Tuning an antibody against a phenylalanine–tRNA ligase subunit

The target is the beta subunit of phenylalanine–tRNA ligase from Burkholderiales, possibly a single domain of it: MDFFDVKGDVQALCAGAGELDWSPSSHPALHPGRSAEAHLNGHVLGVVGELHPLWVQRYNLQQAPVVFELDAAMLQVQAMPAFQPINRMPMVQRDLAFQVSVAIRYADMEAAMRSALKNEPLCGIIRSAQIFDIFQPQGEAELKSIAFRLRLQDVQTLTDARVDAACNALIDVVTRATGAQLRH

The starting antibody Fv, with each chain numbered sequentially, is: VH: EVQLVESGGGLVQPGGSLRLSCAASGFDLDDYIIHWVRQAPGKGLEWVAYILTYEGDTSYADSVKGRFTISADTSKNTAYLQMNSLRAEDTAVYYCARGEPPEQFTLSAILQIPIAYWGQGTLVTVSS VL: DIQMTQSPSSLSASVGDRVTITCRASQSILSGLAWYQQKPGKAPKLLIYSASSLQSGVPSRFSGSRSGTDFTLTISSLQPEDFATYYCQQNYGGTLTFGQGTKVEIK

Predicted structure:
């Protein structure tokens, strides 16, 4: 997966959320010719870039990875005007971290999450699932960690048992679809 | 032992020029990012410039752009700051500093290379 | 340039106090924020990088956090050696910017 593939994936992720624009990025960690800053509706969404050759050499990588950092708050704005009843119950937040092969794309994880939210009855109280971090430790060339922030709400008070059941159902779908394993 | 030793500071008149040197030892300049950071007497820190000596990529603060030039001579393992058209507000202690990449990095964050090693500083005074 | 607004400009505290210092960026800088400590006549010392990562050799009483464009340095239990000036610094863009500093003084 190269810089242009990842840029395209960010473009596709934002297709329904507004106007995405790109500008040059200048950062000493990034390749000067293969890096860009993303703007969603005029606001900084994040940066995508190939790791600078100096750091590729420093970390003993076989090839330059494409790195990115996105503002999770910007990704939570899926501005579809949907008619929804007002729900006054408190939102519950859970963060899940998965360890997964580097061959699994960000979009593959998002698709698994969306499938679970659409098709799993126990996941019905999960209102959103957003990536907020991706981590690859030095020396772990084949694995990465992806963190998701879940926001849950029901028409009645959520118990820990119901939240756990929804999270476990989601984890099961993601694990089967991608081979991801939950990290504690 | 990593060391950065600044030299070349002194008194200079407004409109004058001065060249600072930063002699590095214990590491090769080619492997790191080198910064100049200054601090006016009694004031806060102000970043001035950096150089990635590997490919000669440079960046400058707006306050010095067009007047200052950062460079390096890898055969001498020394970085330089050429300061032209000096003004009174350029009066400061000038630190040479080295960025230090973390032991680990992530794909979901742009690699941060914070300034971890600092020299002792050299004083530049710009006055009539 | 990205502006970093640091607060407070100074504070007085006693040994053992929990101290918080905040820094606000004028735009999103993602996680591109470092914290430095400086004592009089000395070069700065790196404490925190990437908003919340503790530099090697820095005591665990120091921690950093991020909420949007607001960043916080926390000293959980102030020690005598912690009386110093603290600076935030963004390193997200192609230029770097320090906050104006926060002086932590003995009460």
């Amino acid at each position: 997966m190269d810089f242009f593939d990842v840029k395209g994936d960010v473009q596709a992720l934002c297709a329904g959320a507004g106007e995405l624009d790109w500008s040059p990025s200048s950062h000493p960690a990034l390749h000067p010719g293969r890096s860009a800053e993303a703007h969603l509706n005029g606001h900084v969404l994040g940066v995508v870039g190939e790791l600078h050759p100096l750091w590729v050499q420093r970390y003993n990588l076989q090839q330059a990875p494409v790195v990115f950092e996105l503002d999770a708050a910007m990704l939570q704005v899926q501005a579809m005007p949907a008619f929804q009843p007002i729900n006054r119950m408190p939102m519950v937040q859970r963060d899940l971290a998965f360890q997964v092969s580097v061959a699994i794309r960000y979009a593959d994880m998002e698709a698994a999450m969306r499938s679970a939210l659409k098709n799993e009855p126990l996941c019905g109280i999960i209102r959103s699932a957003q990536i907020f971090d991706i981590f690859q430790p030095q020396g772990e060339a084949e694995l990465k960690s992806i963190a998701f922030r879940l926001r849950l709400q029901d028409v009645q008070t959520l118990t820990d048992a119901r939240v756990d059941a929804a999270c476990n159902a989601l984890i099961d779908v993601v694990t089967r679809a991608t081979g991801a394993q939950l990290r504690h | 032992e990593v060391q950065l030793v600044e030299s070349g500071g002194g008194l200079v008149q407004p409109g004058g020029s001065l060249r600072l040197s930063c002699a590095a030892s214990g590491f090769d300049l080619d492997d790191y990012i080198i910064h100049w950071v200054r601090q006016a007497p009694g004031k806060g820190l102000e970043w001035v410039a950096y150089i990635l000596t590997y490919e000669g990529d440079t960046s400058y603060a707006d306050s010095v752009k067009g007047r200052f030039t950062i460079s390096a001579d890898t055969s001498k393992n020394t970085a330089y700051l050429q300061m032209n058209s000096l003004r009174a507000e350029d009066t400061a202690v000038y630190y040479c500093a080295r960025g230090e990449p973390p032991e680990q990095f992530t794909l979901s964050a742009i690699l941060q290379i914070p300034i971890a090693y600092w020299g002792q500083g050299t004083l530049v005074t710009v006055s009539s | 340039d990205i502006q970093m607004t640091q607060s407070p400009s100074s504070l007085s505290a006693s040994v053992g106090d929990r101290v918080t210092i905040t820094c606000r960026a004028s735009q999103s800088i993602l996680s591109g924020l470092a914290w430095y400590q400086q004592k009089p006549g000395k070069a700065p010392k790196l404490l925190i990088y990437s908003a919340s990562s503790l530099q090697s050799g820095v005591p665990s009483r120091f921690s950093g956090s991020r909420s949007g464009t607001d960043f916080t340095l926390t000293i959980s239990s102030l020690q005598p050696e912690d009386f110093a000036t603290y600076y935030c610094q963004q390193n997200y863009g192609g230029t770097l910017t320090f906050g104006q500093g926060t002086k932590v003084e003995i009460k």

Every structure and every change in binding described here comes from prediction, not measurement.

The first design mutates heavy-chain tyrosine 50 to asparagine and isoleucine 110 to proline, and light-chain serine 31 and asparagine 91 to threonine. It should bind much less tightly than the starting antibody, which remains the current lead. In the third heavy-chain loop, Ile110 lies against target His27, Leu30, Val47, Val67 and Phe68, while proline only grazes target Glu69. Heavy-chain Asn50 loses the tyrosine's contact with target Pro28, and both light-chain mutations give up hydrogen bonds. The lost nonpolar packing probably matters, but simultaneous mutations cannot be judged separately.

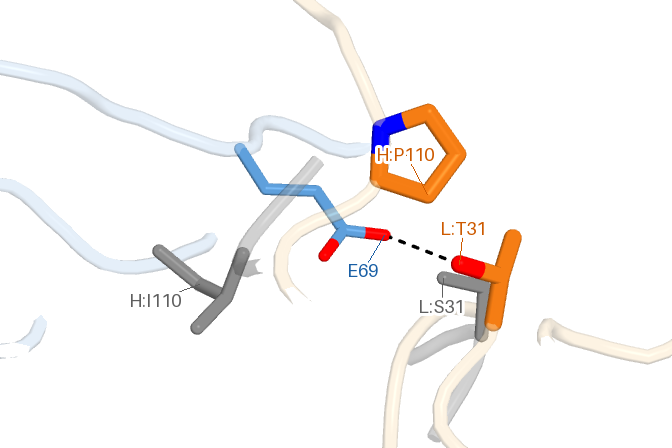
Heavy-chain isoleucine 110 to proline and light-chain serine 31 to threonine near target Glu69, with old side chains gray, new ones orange and target residues blue. Only one of the repeated predictions is pictured each time, with dashes for its possible hydrogen bonds; the discussion ignores those that don't recur across predictions.

With heavy-chain tyrosine 50 to leucine, phenylalanine 105 to tyrosine, leucine 107 to proline and isoleucine 113 to leucine in place, predicted binding falls. The antibody shifts on the target. Pro107 finds new neighbors, but proline has no backbone NH, and the backbone hydrogen bond to target Phe68 disappears. Leu50 and Leu113 make no lasting contact, giving up packing on target Pro28, Ala29 and Trp55.

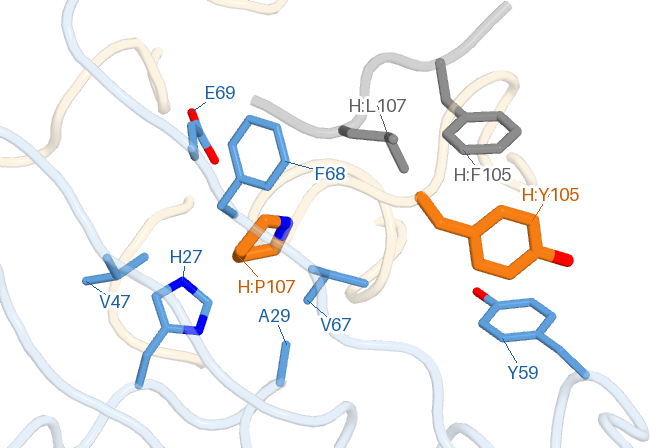
Heavy-chain leucine 107 to proline and phenylalanine 105 to tyrosine, with target residues including His27, Tyr59, Val67 and Phe68.

Under light-chain serine 28 to asparagine, the predicted affinity moves upward. Serine, in the first light-chain loop, simply rests against target Val44. Asparagine keeps that contact and adds hydrogen bonds to the Val44 backbone and to target Asp71. Its longer amide side chain can both donate and accept hydrogen bonds, which likely explains the gain. This design becomes the current lead.

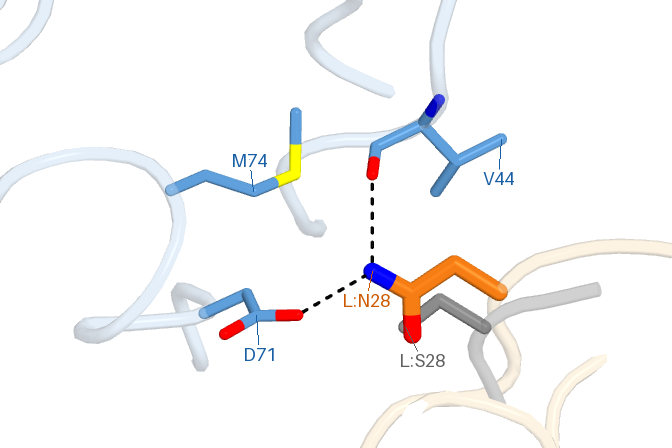
Light-chain serine 28 to asparagine beside target Val44 and Asp71.

The heavy-chain leucine 107 to tyrosine variant should bind about as well as the current lead. Both side chains sit against target Pro65 and Val67, so the ring appears to fit without adding much. The mutation is not kept.

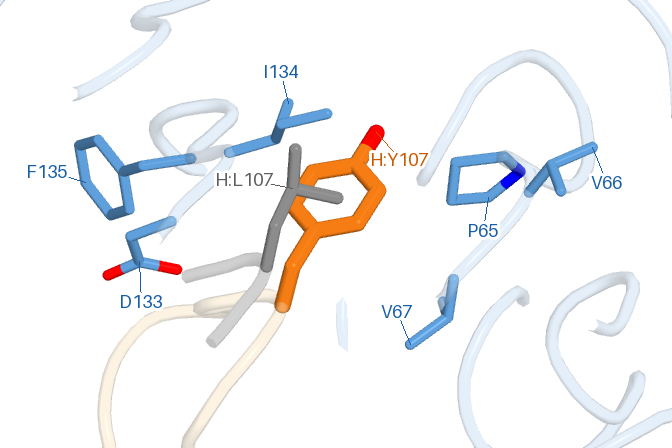
Heavy-chain leucine 107 to tyrosine near target Pro65, Val66 and Val67.

With heavy-chain aspartate 30 to glutamate, tyrosine 50 to leucine and isoleucine 113 to lysine in place, along with light-chain serine 31 to methionine, predicted binding falls sharply. Heavy-chain Leu50 again misses target Pro28, and charged Lys113 abandons the nonpolar contact with target Ala29 and Trp55. Light-chain Met31 lacks serine's hydroxyl and loses the hydrogen bonds to target Glu69. Heavy-chain residue 30 only brushes target Leu54 either way.

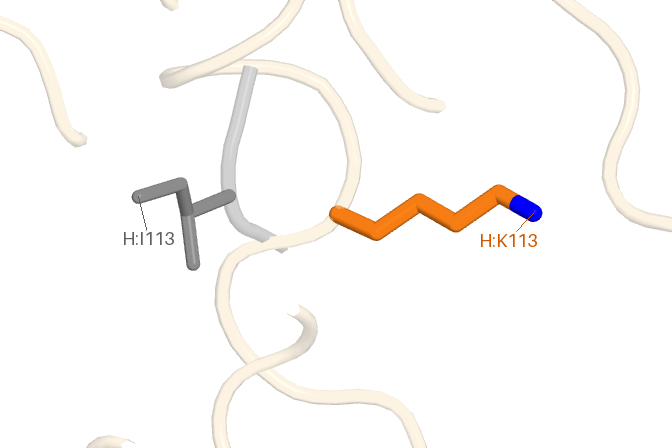
Heavy-chain isoleucine 113 to lysine, with no target residue close enough to draw.

Under heavy-chain tyrosine 54 to phenylalanine, phenylalanine 105 to tryptophan and leucine 111 to histidine, plus light-chain glycine 93 to threonine, the predicted affinity hardly moves. In the heavy chain, Phe54 preserves the ring contact with target Pro53 and Leu54. Trp105 stays on target Leu51 and Tyr59, exchanging Leu61 and Pro65 for Ala29 and Trp55. His111 trades packing on target Leu30 for a hydrogen bond to His27. Light-chain residue 93 remains marginal. Gains and losses may cancel, and the current lead stands.

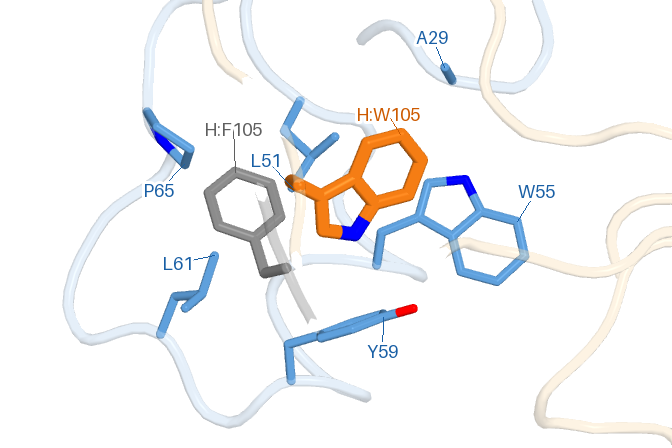
Heavy-chain phenylalanine 105 to tryptophan among target Ala29, Leu51, Trp55, Tyr59, Leu61 and Pro65.

The heavy-chain phenylalanine 105 to tyrosine variant should bind less tightly than the current lead. Phenylalanine nestles among target Leu51, Tyr59, Leu61 and Pro65, but tyrosine keeps only Tyr59. The sole chemical difference is a hydroxyl, which is costly to bury without a hydrogen-bond partner. Since the larger tryptophan is tolerated in the previous combination, a polar tip seems a likelier problem than bulk alone.

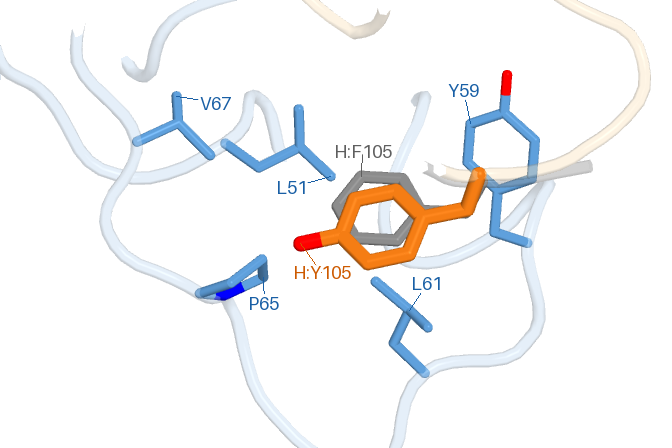
Heavy-chain phenylalanine 105 to tyrosine with target Leu51, Tyr59, Leu61, Pro65 and Val67.

With heavy-chain aspartate 31 to glutamate, leucine 107 to tyrosine and glutamine 112 to arginine in place, along with light-chain tyrosine 92 to phenylalanine, predicted binding rises. Heavy-chain Gln112 scarcely reaches target Glu69, whereas the long, positively charged arginine forms a salt bridge with it. Light-chain Phe92 gives up a hydrogen bond to target Glu37, but settles on Val44 and Gly46 and makes a backbone hydrogen bond to His27. Heavy-chain Glu31 loses a backbone hydrogen bond to target Arg58, and Tyr107 keeps leucine's contacts. The salt bridge is a plausible contributor, though this design does not isolate it. All four mutations enter the current lead.

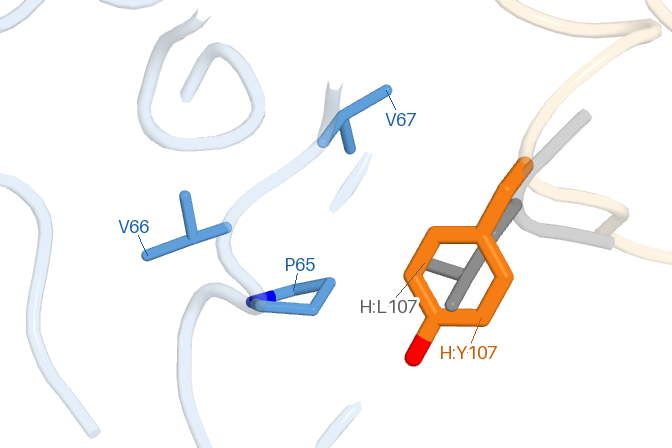
Heavy-chain leucine 107 to tyrosine against target Pro65, Val66 and Val67.

Under heavy-chain threonine 106 to serine, the predicted affinity stays about the same. Neither residue holds a contact with the target, so removing a methyl group plausibly costs little even in this busy loop. The current lead keeps threonine.

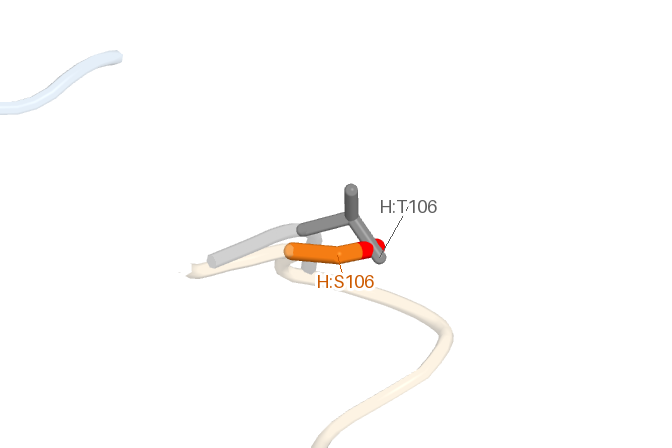
Heavy-chain threonine 106 to serine, with no target residue near enough to show.

The variant with heavy-chain glutamate 31 to aspartate, proline 101 to isoleucine and isoleucine 110 to leucine, plus light-chain phenylalanine 92 to tyrosine, should bind less tightly than the current lead. The two reversions restore contacts with target Arg58 and Glu37. However, heavy-chain Ile101 loses proline's contact with target Arg58, as does heavy-chain Tyr32. Heavy-chain Ile110, which in the current lead lies against target Ala29, Leu51, Trp55 and Tyr59, keeps only the two aromatic partners as leucine. Side-chain shape may matter here as well as hydrophobicity.

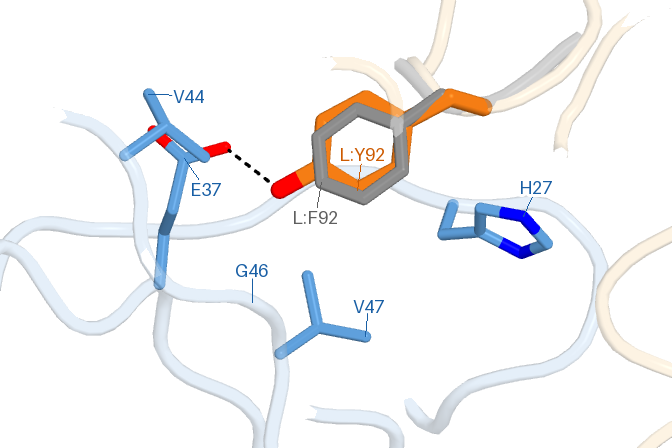
Light-chain phenylalanine 92 to tyrosine near target His27, Glu37, Val44, Gly46 and Val47.

With heavy-chain tyrosine 54 to threonine and tyrosine 107 to isoleucine in place, along with light-chain leucine 30 to tyrosine and glycine 94 to serine, predicted binding falls. The light chain gains hydrogen bonds, from Tyr30 to target Asp71 and Ala72 and from Ser94 to target Glu37. But heavy-chain Thr54 loses the ring's hold on target Pro53, Leu54 and Gln57, and Ile107 loses target Pro65. The new polar contacts apparently fail to repay the lost packing, perhaps because water already satisfies such exposed groups.

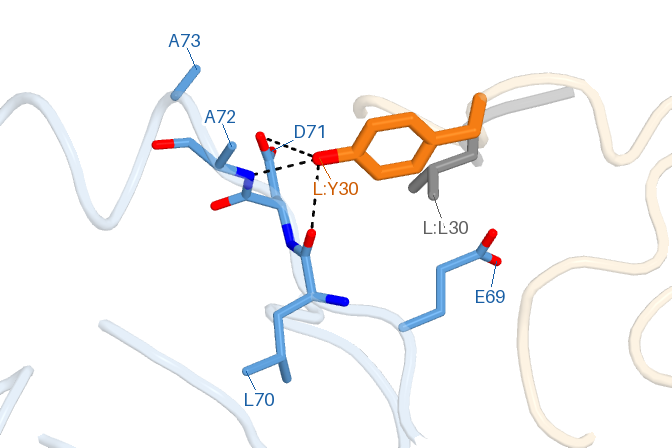
Light-chain leucine 30 to tyrosine beside target Glu69, Leu70, Asp71 and Ala72.

Under heavy-chain glutamate 31 to isoleucine, tyrosine 54 to valine and arginine 112 to threonine, plus light-chain asparagine 28 to histidine, the predicted affinity moves far downward. Heavy-chain Thr112 loses the salt bridge to target Glu69, and Val54 retains only target Leu54. Light-chain His28 still touches target Val44 but makes none of asparagine's hydrogen bonds. New packing of heavy-chain Ile31 on target Gln57 and Arg58 does not appear to compensate.

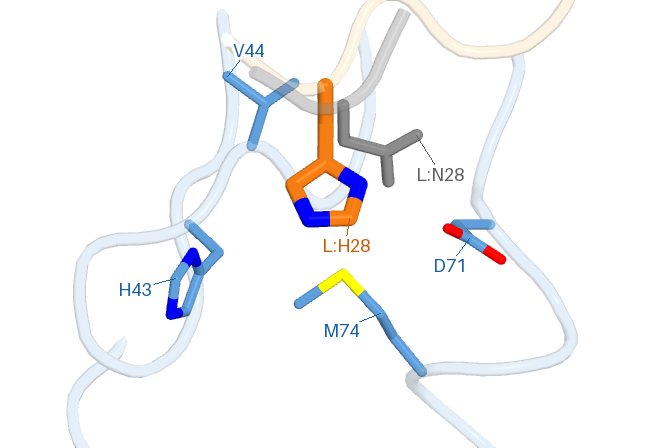
Light-chain asparagine 28 to histidine near target His43, Val44, Asp71 and Met74.

The variant with heavy-chain aspartate 30 to serine, isoleucine 33 to valine and leucine 111 to asparagine, plus light-chain glycine 94 to aspartate, should bind far less tightly than the current lead. The prediction cannot place it reliably on the target, so only the old contacts offer clues. Heavy-chain Ile33 covers target Pro28 and Trp55, and Leu111 meets target His27, Leu30 and Val67. Shrinking one and making the other polar could weaken this largely nonpolar core.

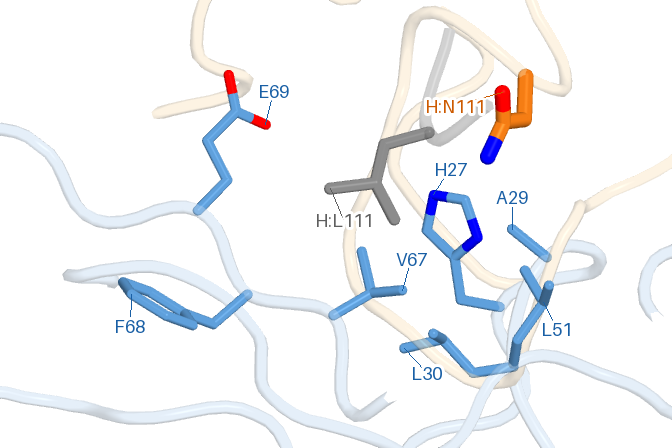
Heavy-chain leucine 111 to asparagine, laid onto the current lead's pose near target His27, Leu30 and Val67.

With heavy-chain arginine 112 to serine in place, predicted binding falls. Short, uncharged serine loses the salt bridge to target Glu69 and finds no other partner, while neighboring loop contacts rearrange. Because this mutation stands alone, it is the clearest evidence that arginine contributes, probably through that charge pair.

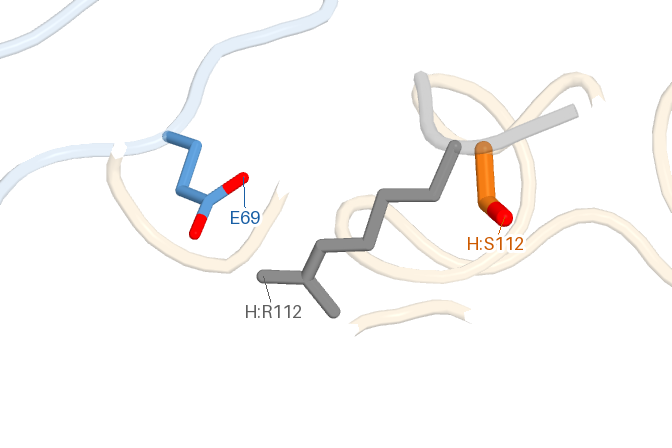
Heavy-chain arginine 112 to serine near target Glu69.

Under heavy-chain tyrosine 50 to leucine, tyrosine 54 to histidine and phenylalanine 105 to serine, plus light-chain leucine 30 to lysine, the predicted affinity drops steeply. No dependable binding position emerges. In the current lead, the three heavy-chain rings rest on target Pro28, on Pro53 and Leu54, and on Leu51, Tyr59 and Pro65, respectively. Light-chain Leu30 lies along target Glu69 to Asp71. Lysine might seem suited to those acids, but any benefit is hidden among the other changes.

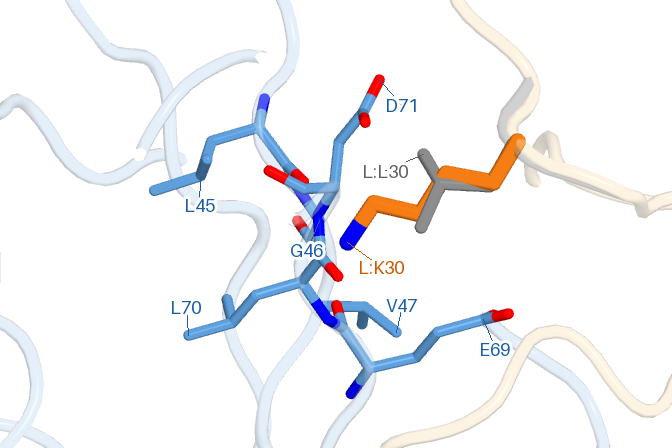
Light-chain leucine 30 to lysine, laid onto the current lead's pose near target Gly46, Glu69, Leu70 and Asp71.

The variant with heavy-chain isoleucine 33 to asparagine, isoleucine 34 to threonine, leucine 52 to asparagine and phenylalanine 105 to leucine should bind far less tightly than the current lead. Its placement is also uncertain. Ile33 and Leu52 both cover target Pro28 and Trp55 in the current lead, and polar amides are probably poor substitutes. Residue 105 loses its ring, while Ile34 has no lasting target contact to lose.

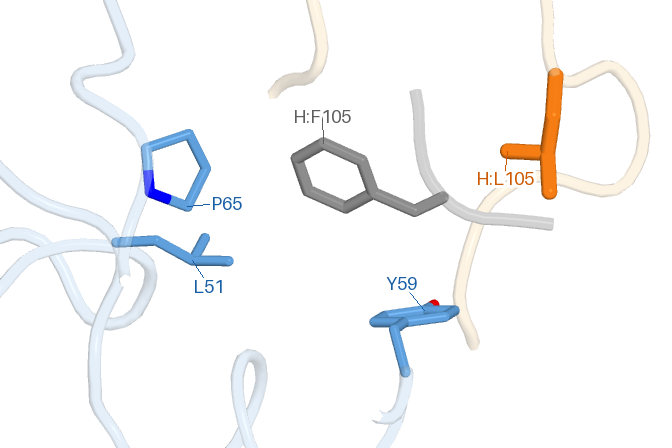
Heavy-chain phenylalanine 105 to leucine, laid onto the current lead's pose near target Leu51, Tyr59 and Pro65.

The best design overall is the current lead, which carries heavy-chain Glu31, Tyr107 and Arg112 and light-chain Asn28 and Phe92. It is predicted to bind more tightly than the starting antibody, with moderate confidence in the modeled interface.

Its sequence is: VH: EVQLVESGGGLVQPGGSLRLSCAASGFDLDEYIIHWVRQAPGKGLEWVAYILTYEGDTSYADSVKGRFTISADTSKNTAYLQMNSLRAEDTAVYYCARGEPPEQFTYSAILRIPIAYWGQGTLVTVSS VL: DIQMTQSPSSLSASVGDRVTITCRASQNILSGLAWYQQKPGKAPKLLIYSASSLQSGVPSRFSGSRSGTDFTLTISSLQPEDFATYYCQQNFGGTLTFGQGTKVEIK

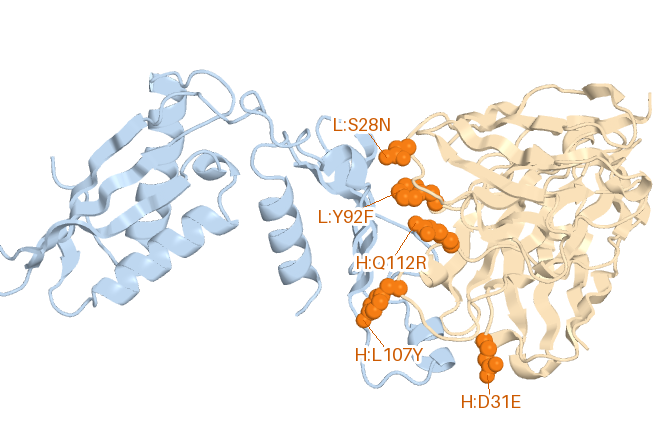
The whole final complex, with the target pale blue, the antibody pale orange and side chains that differ from the start as orange spheres.

The predictions favor a binder that covers this target's nonpolar surface and pairs with the polar groups beside it. Heavy-chain Ile33, Tyr50, Leu52, Ile110 and Ile113 cover the region around target Pro28, Ala29 and Trp55, and designs replacing them fare worse, although always with other mutations present. Heavy-chain position 54 seems to need an aromatic ring against target Pro53 and Leu54, and position 105 a ring without a hydroxyl near target Leu51 and Tyr59. Heavy-chain position 107 accepts leucine or tyrosine, and position 106 threonine or serine.

The best-supported polar choices are light-chain Asn28, hydrogen bonding to target Val44 and Asp71, and heavy-chain Arg112, pairing with target Glu69. The predictions argue against shortening that arginine, putting proline at heavy-chain 107 or 110, swapping several core residues for small or polar ones, and giving up established packing in exchange for extra hydrogen bonds.